Mutations in a nanobody against a Lactococcus LanC family protein

The target was a lanthionine synthetase LanC family protein from Lactococcus, possibly a single domain of it: MFLLTYNFEKYEKQIIKIANGMDVKFSKSMDFEKGLSGIAYFLLMVYQKTGNKKYLSWADEQLRTCKLFIKNKKLYNFYTKSYEEGFLKGYEGYKFIKELRRKL

Starting nanobody, numbered sequentially along the chain: QVQLAESGGGLVQPGGSLRLSCSASGGTSDIVYTGWYRQAPGKQRELVASILSPPLILTNYADSVKGRFTISRDNVEKRVYLEMNNLKPEDTAVYYCNAATIAGEYWGQGTQVTVSS

Predicted complex (target, then binder):
Amino acid sequence: MFLLTYNFEKYEKQIIKIANGMDVKFSKSMDFEKGLSGIAYFLLMVYQKTGNKKYLSWADEQLRTCKLFIKNKKLYNFYTKSYEEGFLKGYEGYKFIKELRRKL
Amino acid sequence: QVQLAESGGGLVQPGGSLRLSCSASGGTSDIVYTGWYRQAPGKQRELVASILSPPLILTNYADSVKGRFTISRDNVEKRVYLEMNNLKPEDTAVYYCNAATIAGEYWGQGTQVTVSS
């Protein structure tokens, strides 16, 4: 997902096709690395490049879902089966995406 | 690849101060997050403080260190600092620098901080 935003101008059609398939309501996990937080991040990047507000709306819903799995500044990770603090697997990754969203 | 190196640990008396430094090299422009974690003997590693890379520039602190510790960044030298003041024996731990890109995360080797009389 991350390399696609770097190469948007070259791969625009492929990126848009992928993004349009990512109105994902639930994922196996909520984290940045393998879950819904990461999908939301990708959609925010596509929104920045396209201005299409549907991606913003989908990401907002996904972030609301992630929030349901947060307790005491930790994010439940379905792969590790524990509440995680870190960036890729836990709360710090979610917080990064929320801050990115806030500034959009 | 990002490579991280910590420095500034050592032995200090209660009430003293230390400044930890985390140097990053390699693909450092891809770093979006830097955090300081610590692990005391017999305890789980815990977040101490974190800072997002520009343009976001958001910091976070564990409740136990708020008002005593300050995280900061020097973007020219590619360093992140943890300024630790009014140190307590409970702050004794190995302190680790952690950096993340959207694709991966990296850890330093750790630096020992010991607060003892």

All complexes were modeled, and every binding outcome is a prediction drawn from them, not a measurement.

The first variant, p.Tyr33Arg + p.Ser50Gly + p.Leu52Met + p.Leu58Phe, was predicted to impair binding severely relative to the starting design. Binder Tyr33 (CDR1) and Ser50 (CDR2) had both hydrogen-bonded to target Glu92, while the two CDR2 leucines covered target Lys95, Phe96 and Glu99. The variant could not be placed reliably, so its contacts were unknown. The starting design remained the incumbent.

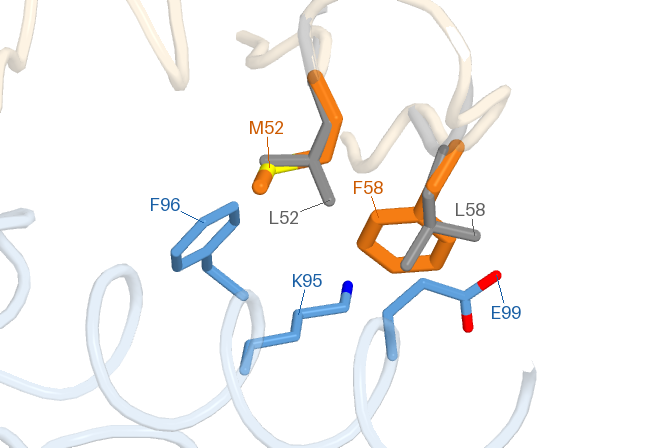
Mutations p.Leu58Phe and p.Leu52Met on the earlier pose near target Lys95, Phe96 and Glu99, with old side chains gray, new ones orange and target residues blue. Only one of the repeated predictions is pictured each time, with dashes for its possible hydrogen bonds; only those that persist from model to model count as bonds in the text.

With p.Val32Thr + p.Ser50Gly + p.Leu56Gln + p.Gly104Gln, predicted affinity was about unchanged, and the incumbent stayed. Binder Thr32 lost valine's packing against target Phe87 and Phe96, Gly50 gave up the bond to target Glu92, and Gln56 only grazed target Leu100 and Lys103. Position 104 stayed marginal. The pose shifted, bringing binder Tyr33 onto target Phe96 and Leu52 onto target Phe87, which may have compensated.

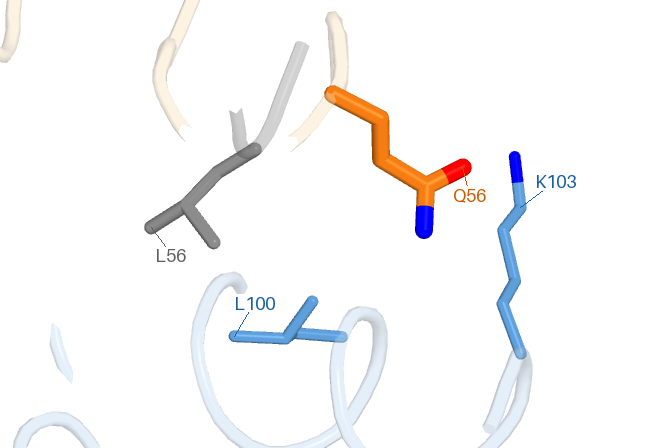
Mutation p.Leu56Gln near target Leu100 and Lys103, with the old binder laid onto the new pose.

Predicted affinity fell sharply for p.Val32Ile + p.Ala103Met. Binder Val32 had rested against target Phe87 and Phe96, and Ala103 in CDR3 had just reached target Phe2. Both mutations added hydrophobic bulk, but without a dependable pose, neither could be singled out. The pair was dropped.

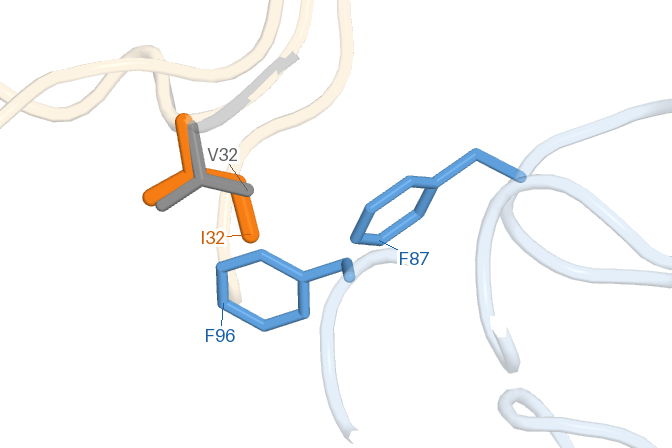
Mutation p.Val32Ile on the earlier pose, beside target Phe87 and Phe96.

The variant p.Ser50Asp + p.Leu56Glu was predicted to impair binding greatly and was discarded. Binder Ser50 had bonded to target Glu92, and Leu56 had lain against target Phe96, Glu99, Leu100 and Lys103. No trustworthy complex emerged, though placing carboxylates beside those two glutamates plausibly caused repulsion.

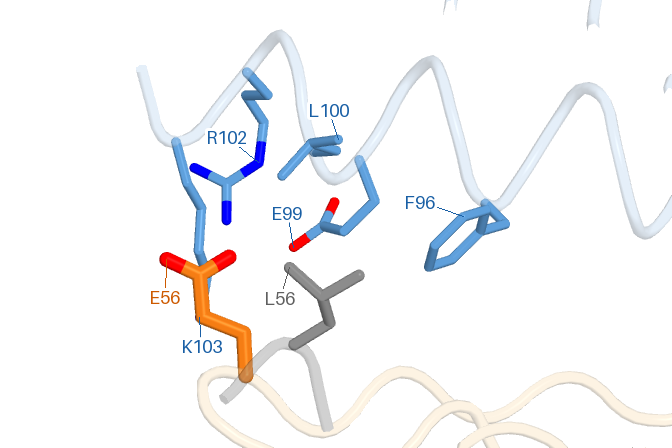
Mutation p.Leu56Glu on the earlier pose, among target Phe96, Glu99, Leu100 and Lys103.

For p.Tyr33Val + p.Leu52Val, predicted affinity was far lower, leaving the incumbent in place. Binder Tyr33 had supplied a ring against target Phe87 and a hydrogen bond to Glu92, while Leu52 reached target Phe96 and Glu99. The new pose was uncertain, but valine is shorter than either residue and has no hydroxyl, so it probably could not do their work.

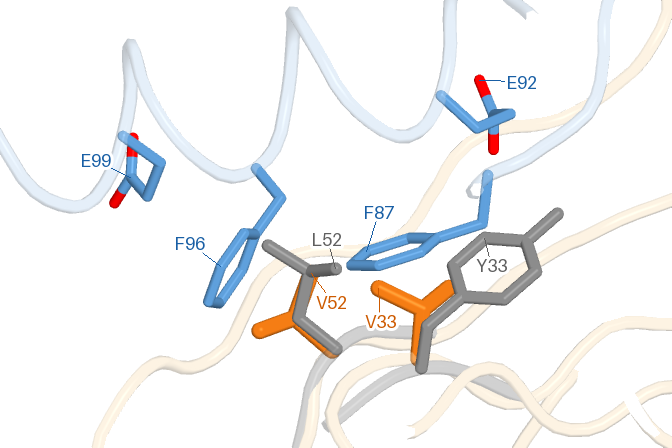
Mutations p.Tyr33Val and p.Leu52Val on the earlier pose, with target Phe87, Glu92, Phe96 and Glu99.

Next, p.Leu58Arg + p.Glu105Val was predicted to impair binding markedly. Binder Leu58 had leaned on target Lys95 and Glu99, and Glu105 in CDR3 on target Leu88. Arginine might in principle pair with that glutamate, but it would also bring positive charge near the lysine. The variant's placement was too uncertain to test either idea, and it was set aside.

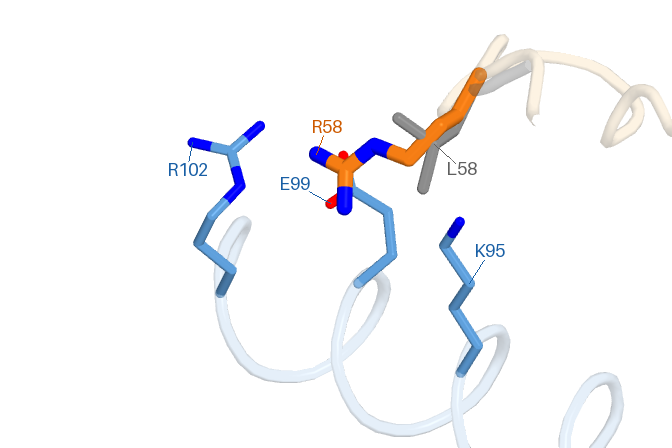
Mutation p.Leu58Arg on the earlier pose, near target Lys95, Glu99 and Arg102.

The combination p.Tyr33Ser + p.Leu52Ser gave much lower predicted affinity and was not kept. Serine retained a hydroxyl at binder position 33, though on a side chain probably too short to reach target Glu92. Both mutations also removed nonpolar surface that had covered target Phe87 and Phe96. As with the valines, no reliable pose was found.

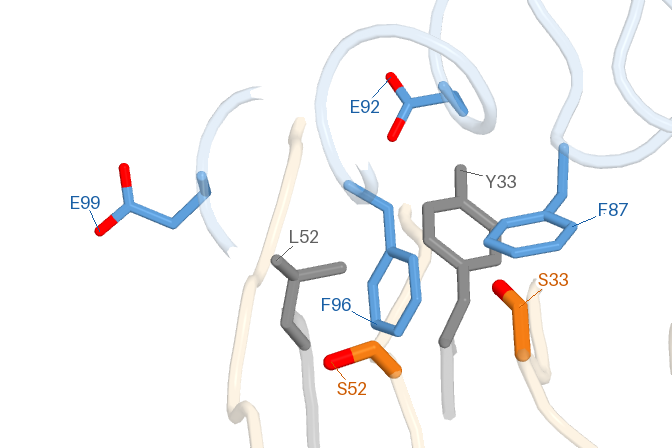
Mutations p.Tyr33Ser and p.Leu52Ser with target Phe87, Glu92, Phe96 and Glu99.

With p.Tyr33Val + p.Pro55Tyr + p.Leu56Asn + p.Ile102Arg, predicted affinity again dropped steeply, and the incumbent held. Besides removing binder Tyr33, the set altered the CDR2 segment where the Pro55 backbone bonded to target Lys103. It also put a charge where binder Ile102 had met target Phe2, Phe32 and Tyr41. The binding mode was unresolved, and the cost could not be apportioned.

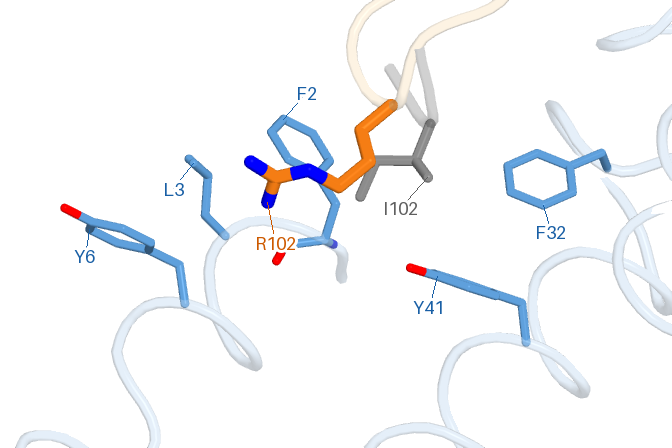
Mutation p.Ile102Arg on the earlier pose, near target Phe2, Phe32 and Tyr41.

The set p.Ser50Gln + p.Leu56Phe + p.Gly104Thr + p.Glu105Asp was predicted to impair binding heavily and was abandoned. It enlarged binder Ser50 beside target Glu92 and Leu56 against the helical surface from target Phe96 to Lys103, while changing both CDR3 residues near target Leu88. Crowding was one possible cause, though there was no credible pose to check.

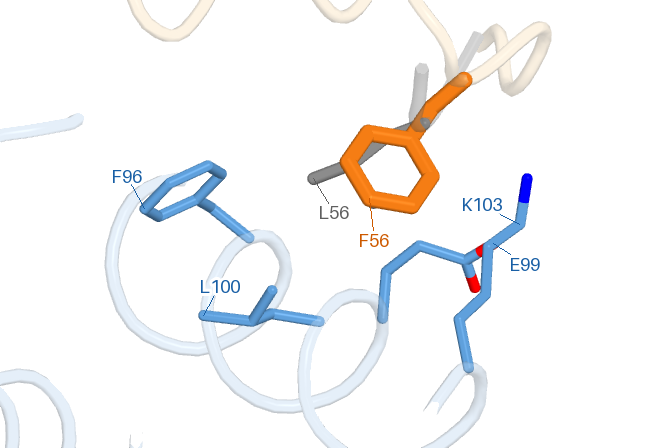
Mutation p.Leu56Phe on the earlier pose, against target Phe96, Glu99, Leu100 and Lys103.

Predicted affinity for p.Ser50Asp + p.Leu56Arg + p.Leu58Ile + p.Ile102Tyr was far below the incumbent's, so nothing was retained. Binder Asp50 again risked repelling target Glu92, Arg56 and Ile58 replaced leucines lying along the target helix, and Tyr102 brought a large ring toward target Phe2, Phe32 and Tyr41. The modeled complex was too doubtful to separate these effects.

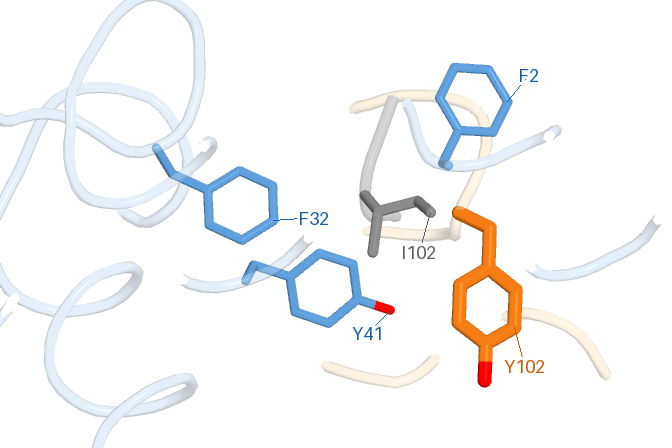
Mutation p.Ile102Tyr on the earlier pose, beside target Phe2, Phe32 and Tyr41.

The CDR3 pair p.Ala103Ser + p.Gly104Met was predicted to improve binding and became the incumbent. Binder position 103 traded a faint contact with target Phe2 for one with Leu88, and Met104 only brushed target Leu88, as glycine had. Binder Ile102 lost its packing against target Phe2. These contacts did not explain the gain.

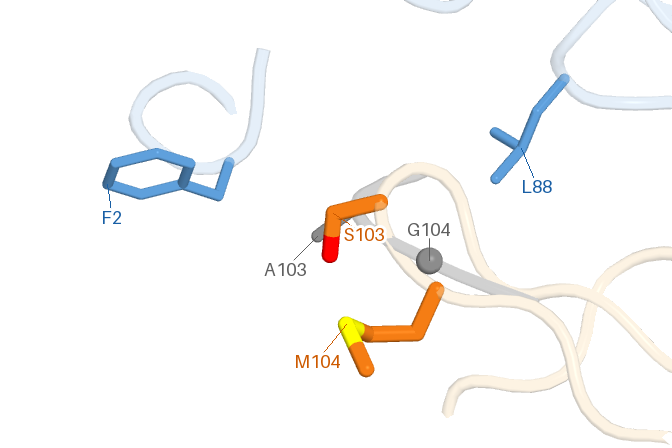
Mutations p.Ala103Ser and p.Gly104Met with target Phe2 and Leu88.

Against this incumbent, p.Val32Phe + p.Leu58Phe + p.Ser103Ala + p.Met104Gly showed much lower predicted affinity and was dropped. It undid the CDR3 pair and introduced rings where binder Val32 had met target Phe87 and Phe96 and Leu58 had met target Lys95 and Glu99. The rings may have fitted poorly, but no firm pose resulted, and the reversions could also have contributed.

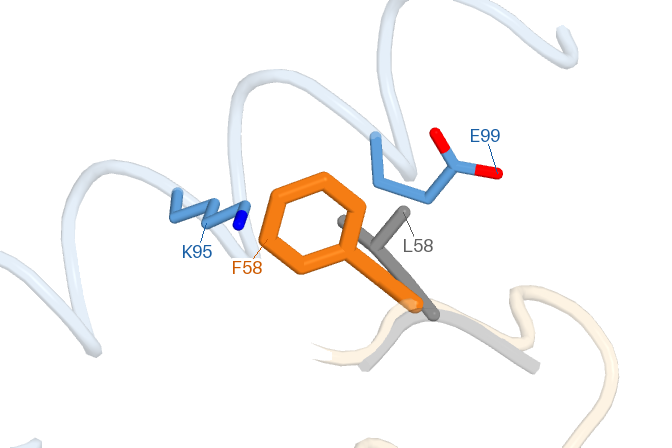
Mutation p.Leu58Phe on the earlier pose, beside target Lys95 and Glu99.

The variant p.Val32Gly + p.Ser103Val was predicted to impair binding strongly and went no further. Glycine removed the binder side chain that had touched target Phe87 and Phe96, and may have loosened CDR1. Valine replaced a small polar residue at the edge of target Leu88. With the placement uncertain, either could have been responsible.

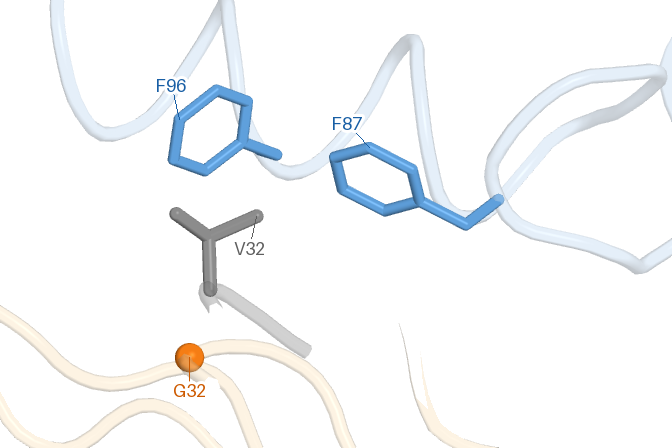
Mutation p.Val32Gly on the earlier pose, near target Phe87 and Phe96.

With p.Asp30Ser + p.Ile102Gln, predicted affinity was higher, and both mutations entered the incumbent. Binder Gln102 kept isoleucine's contacts with target Phe32 and Tyr41, and also lay against target Met1 and hydrogen-bonded to its backbone. Glutamine seemed to suit this spot by pairing a nonpolar stem with a polar tip. Binder Ser30 skimmed target Thr5 and Tyr6, where aspartate had made no lasting contact.

The pose also shifted. Binder Tyr33 and Ser50 gained target Phe96, and Leu52 gained target Phe87, while Val32 left target Phe96 and framework Leu47 lost its contacts with target Glu85 and Glu92. The gain could not be assigned to one mutation.

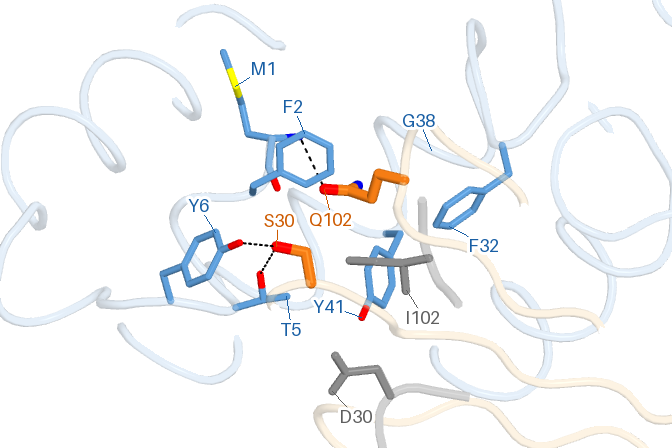
Mutations p.Ile102Gln and p.Asp30Ser with target Met1, Thr5, Tyr6, Phe32 and Tyr41.

Adding p.Ser30Thr + p.Ala100Leu was predicted to impair binding greatly, and the incumbent stood. Binder Thr30 lost serine's light touch on target Thr5 and Tyr6. Leu100 in the binder's CDR3 met the same target residues as alanine had, Phe87 and Leu88, while binder Val32 lost target Phe87 and Gln102 lost target Phe32. The larger leucine may have pushed its neighbors away without reaching anything new.

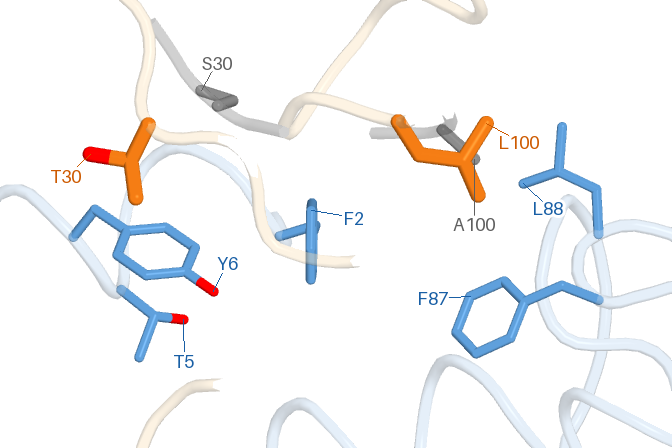
Mutations p.Ala100Leu and p.Ser30Thr with target Thr5, Tyr6, Phe87 and Leu88.

For p.Ser29Gly + p.Ser30Ala + p.Leu56Ile + p.Leu58Phe, predicted affinity was far lower, and the set was discarded. Binder Ser29 had hydrogen-bonded to target Tyr6, and now neither position 29 nor 30 held a contact. In a shifted pose, binder Ile56 kept target Leu100 but exchanged Lys103 for Met45 and Gln48, while Phe58 reached the same residues as leucine. Binder Val32 lost target Phe87, and Pro54 lost target Met45 and its backbone bond to Tyr41, suggesting that the loops sat less well.

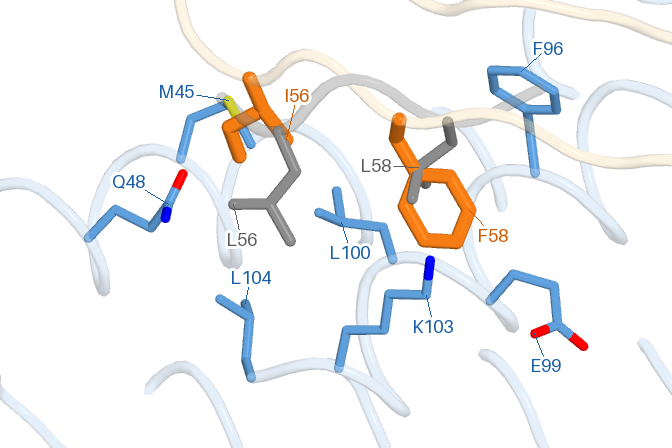
Mutations p.Leu58Phe and p.Leu56Ile with target Met45, Gln48, Phe96, Glu99, Leu100 and Lys103.

The pair p.Ser29Gly + p.Pro54Lys left predicted affinity essentially level and did not displace the incumbent. Binder Gly29 again lost target Tyr6. Lys54 gave up proline's contact with target Met45 but preserved the backbone bond to Tyr41, which binder Pro55 now also touched. The Ser29 bond therefore appeared dispensable, and its loss alone was unlikely to explain the previous variant.

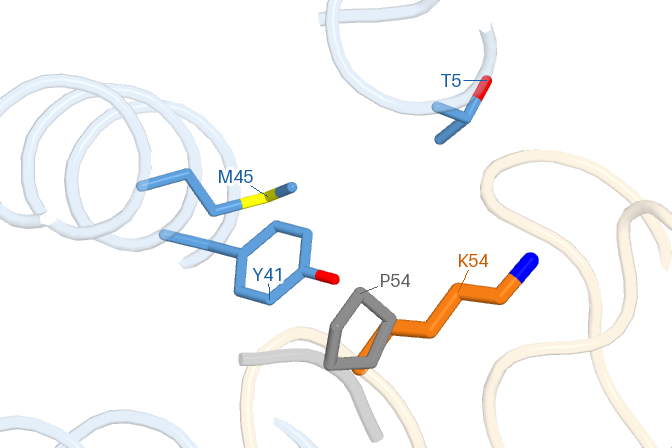
Mutation p.Pro54Lys near target Thr5, Tyr41 and Met45.

The set p.Ser29Asp + p.Val32Ile + p.Met104Gly + p.Glu105Ser was predicted to improve binding and was adopted. Binder Ile32 kept target Phe87 and additionally reached target Phe32, a plausible benefit of one more carbon beside aromatic rings. Binder Asp29 made no persistent contact, and positions 104 and 105 still only grazed target Leu88. No mutation was isolated, but the earlier setback with p.Val32Ile now seemed attributable to its partner, p.Ala103Met, or to the earlier pose.

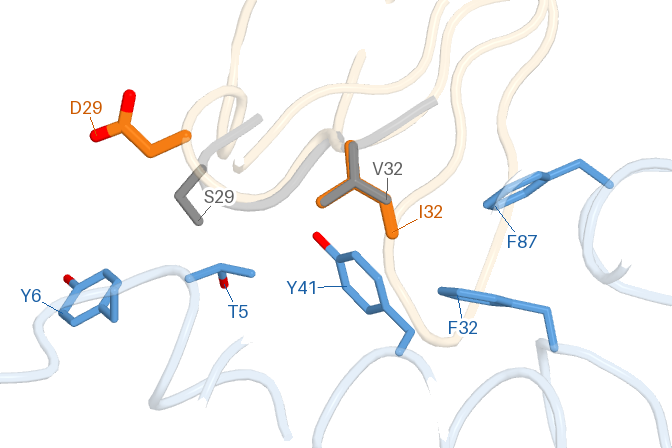
Mutations p.Val32Ile and p.Ser29Asp with target Thr5, Tyr6, Phe32, Tyr41 and Phe87.

This was the best design overall, carrying p.Ser29Asp + p.Asp30Ser + p.Val32Ile + p.Ile102Gln + p.Ala103Ser + p.Glu105Ser. Its predicted affinity was far higher than the starting design's, although its interface was modeled with only moderate confidence.

Final nanobody: QVQLAESGGGLVQPGGSLRLSCSASGGTDSIIYTGWYRQAPGKQRELVASILSPPLILTNYADSVKGRFTISRDNVEKRVYLEMNNLKPEDTAVYYCNAATQSGSYWGQGTQVTVSS

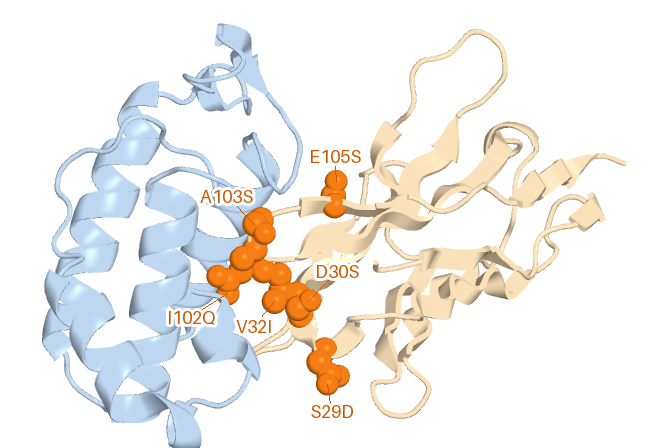
The whole final complex, with the target pale blue, the binder pale orange and side chains differing from the start as orange spheres.

For this target, the predictions favored covering Phe87 and Phe96 while offering hydrogen bonds to Glu92. Binder Tyr33 did both, alongside Leu52 against the two rings, Ile32 against target Phe32 and Phe87, and a small Ser50 bonding to target Glu92. Binder Leu56 and Leu58 supplied aliphatic surface along the target helix from Phe96 to Lys103. Around them, the binder's Pro54 backbone bonded to target Tyr41, Pro55 rested on target Met45, Gln48 and Leu100, and framework Asn60 bonded to target Lys95. In CDR3, the favored residues were a small Ala100 against target Phe87 and Leu88, a small Ser103, and a neutral polar Gln102 by target Met1, though the final model retained only its packing there. Binder positions 29, 54, 104 and 105 appeared more tolerant.

The predictions argued against replacing binder Tyr33, Leu52 or Leu58, placing an acid at 50 or a charge at 56, using glycine or phenylalanine at 32, and adding hydrophobic bulk at 100 or 103. Every variant combined several mutations, so these preferences remained inferences from the combinations tried.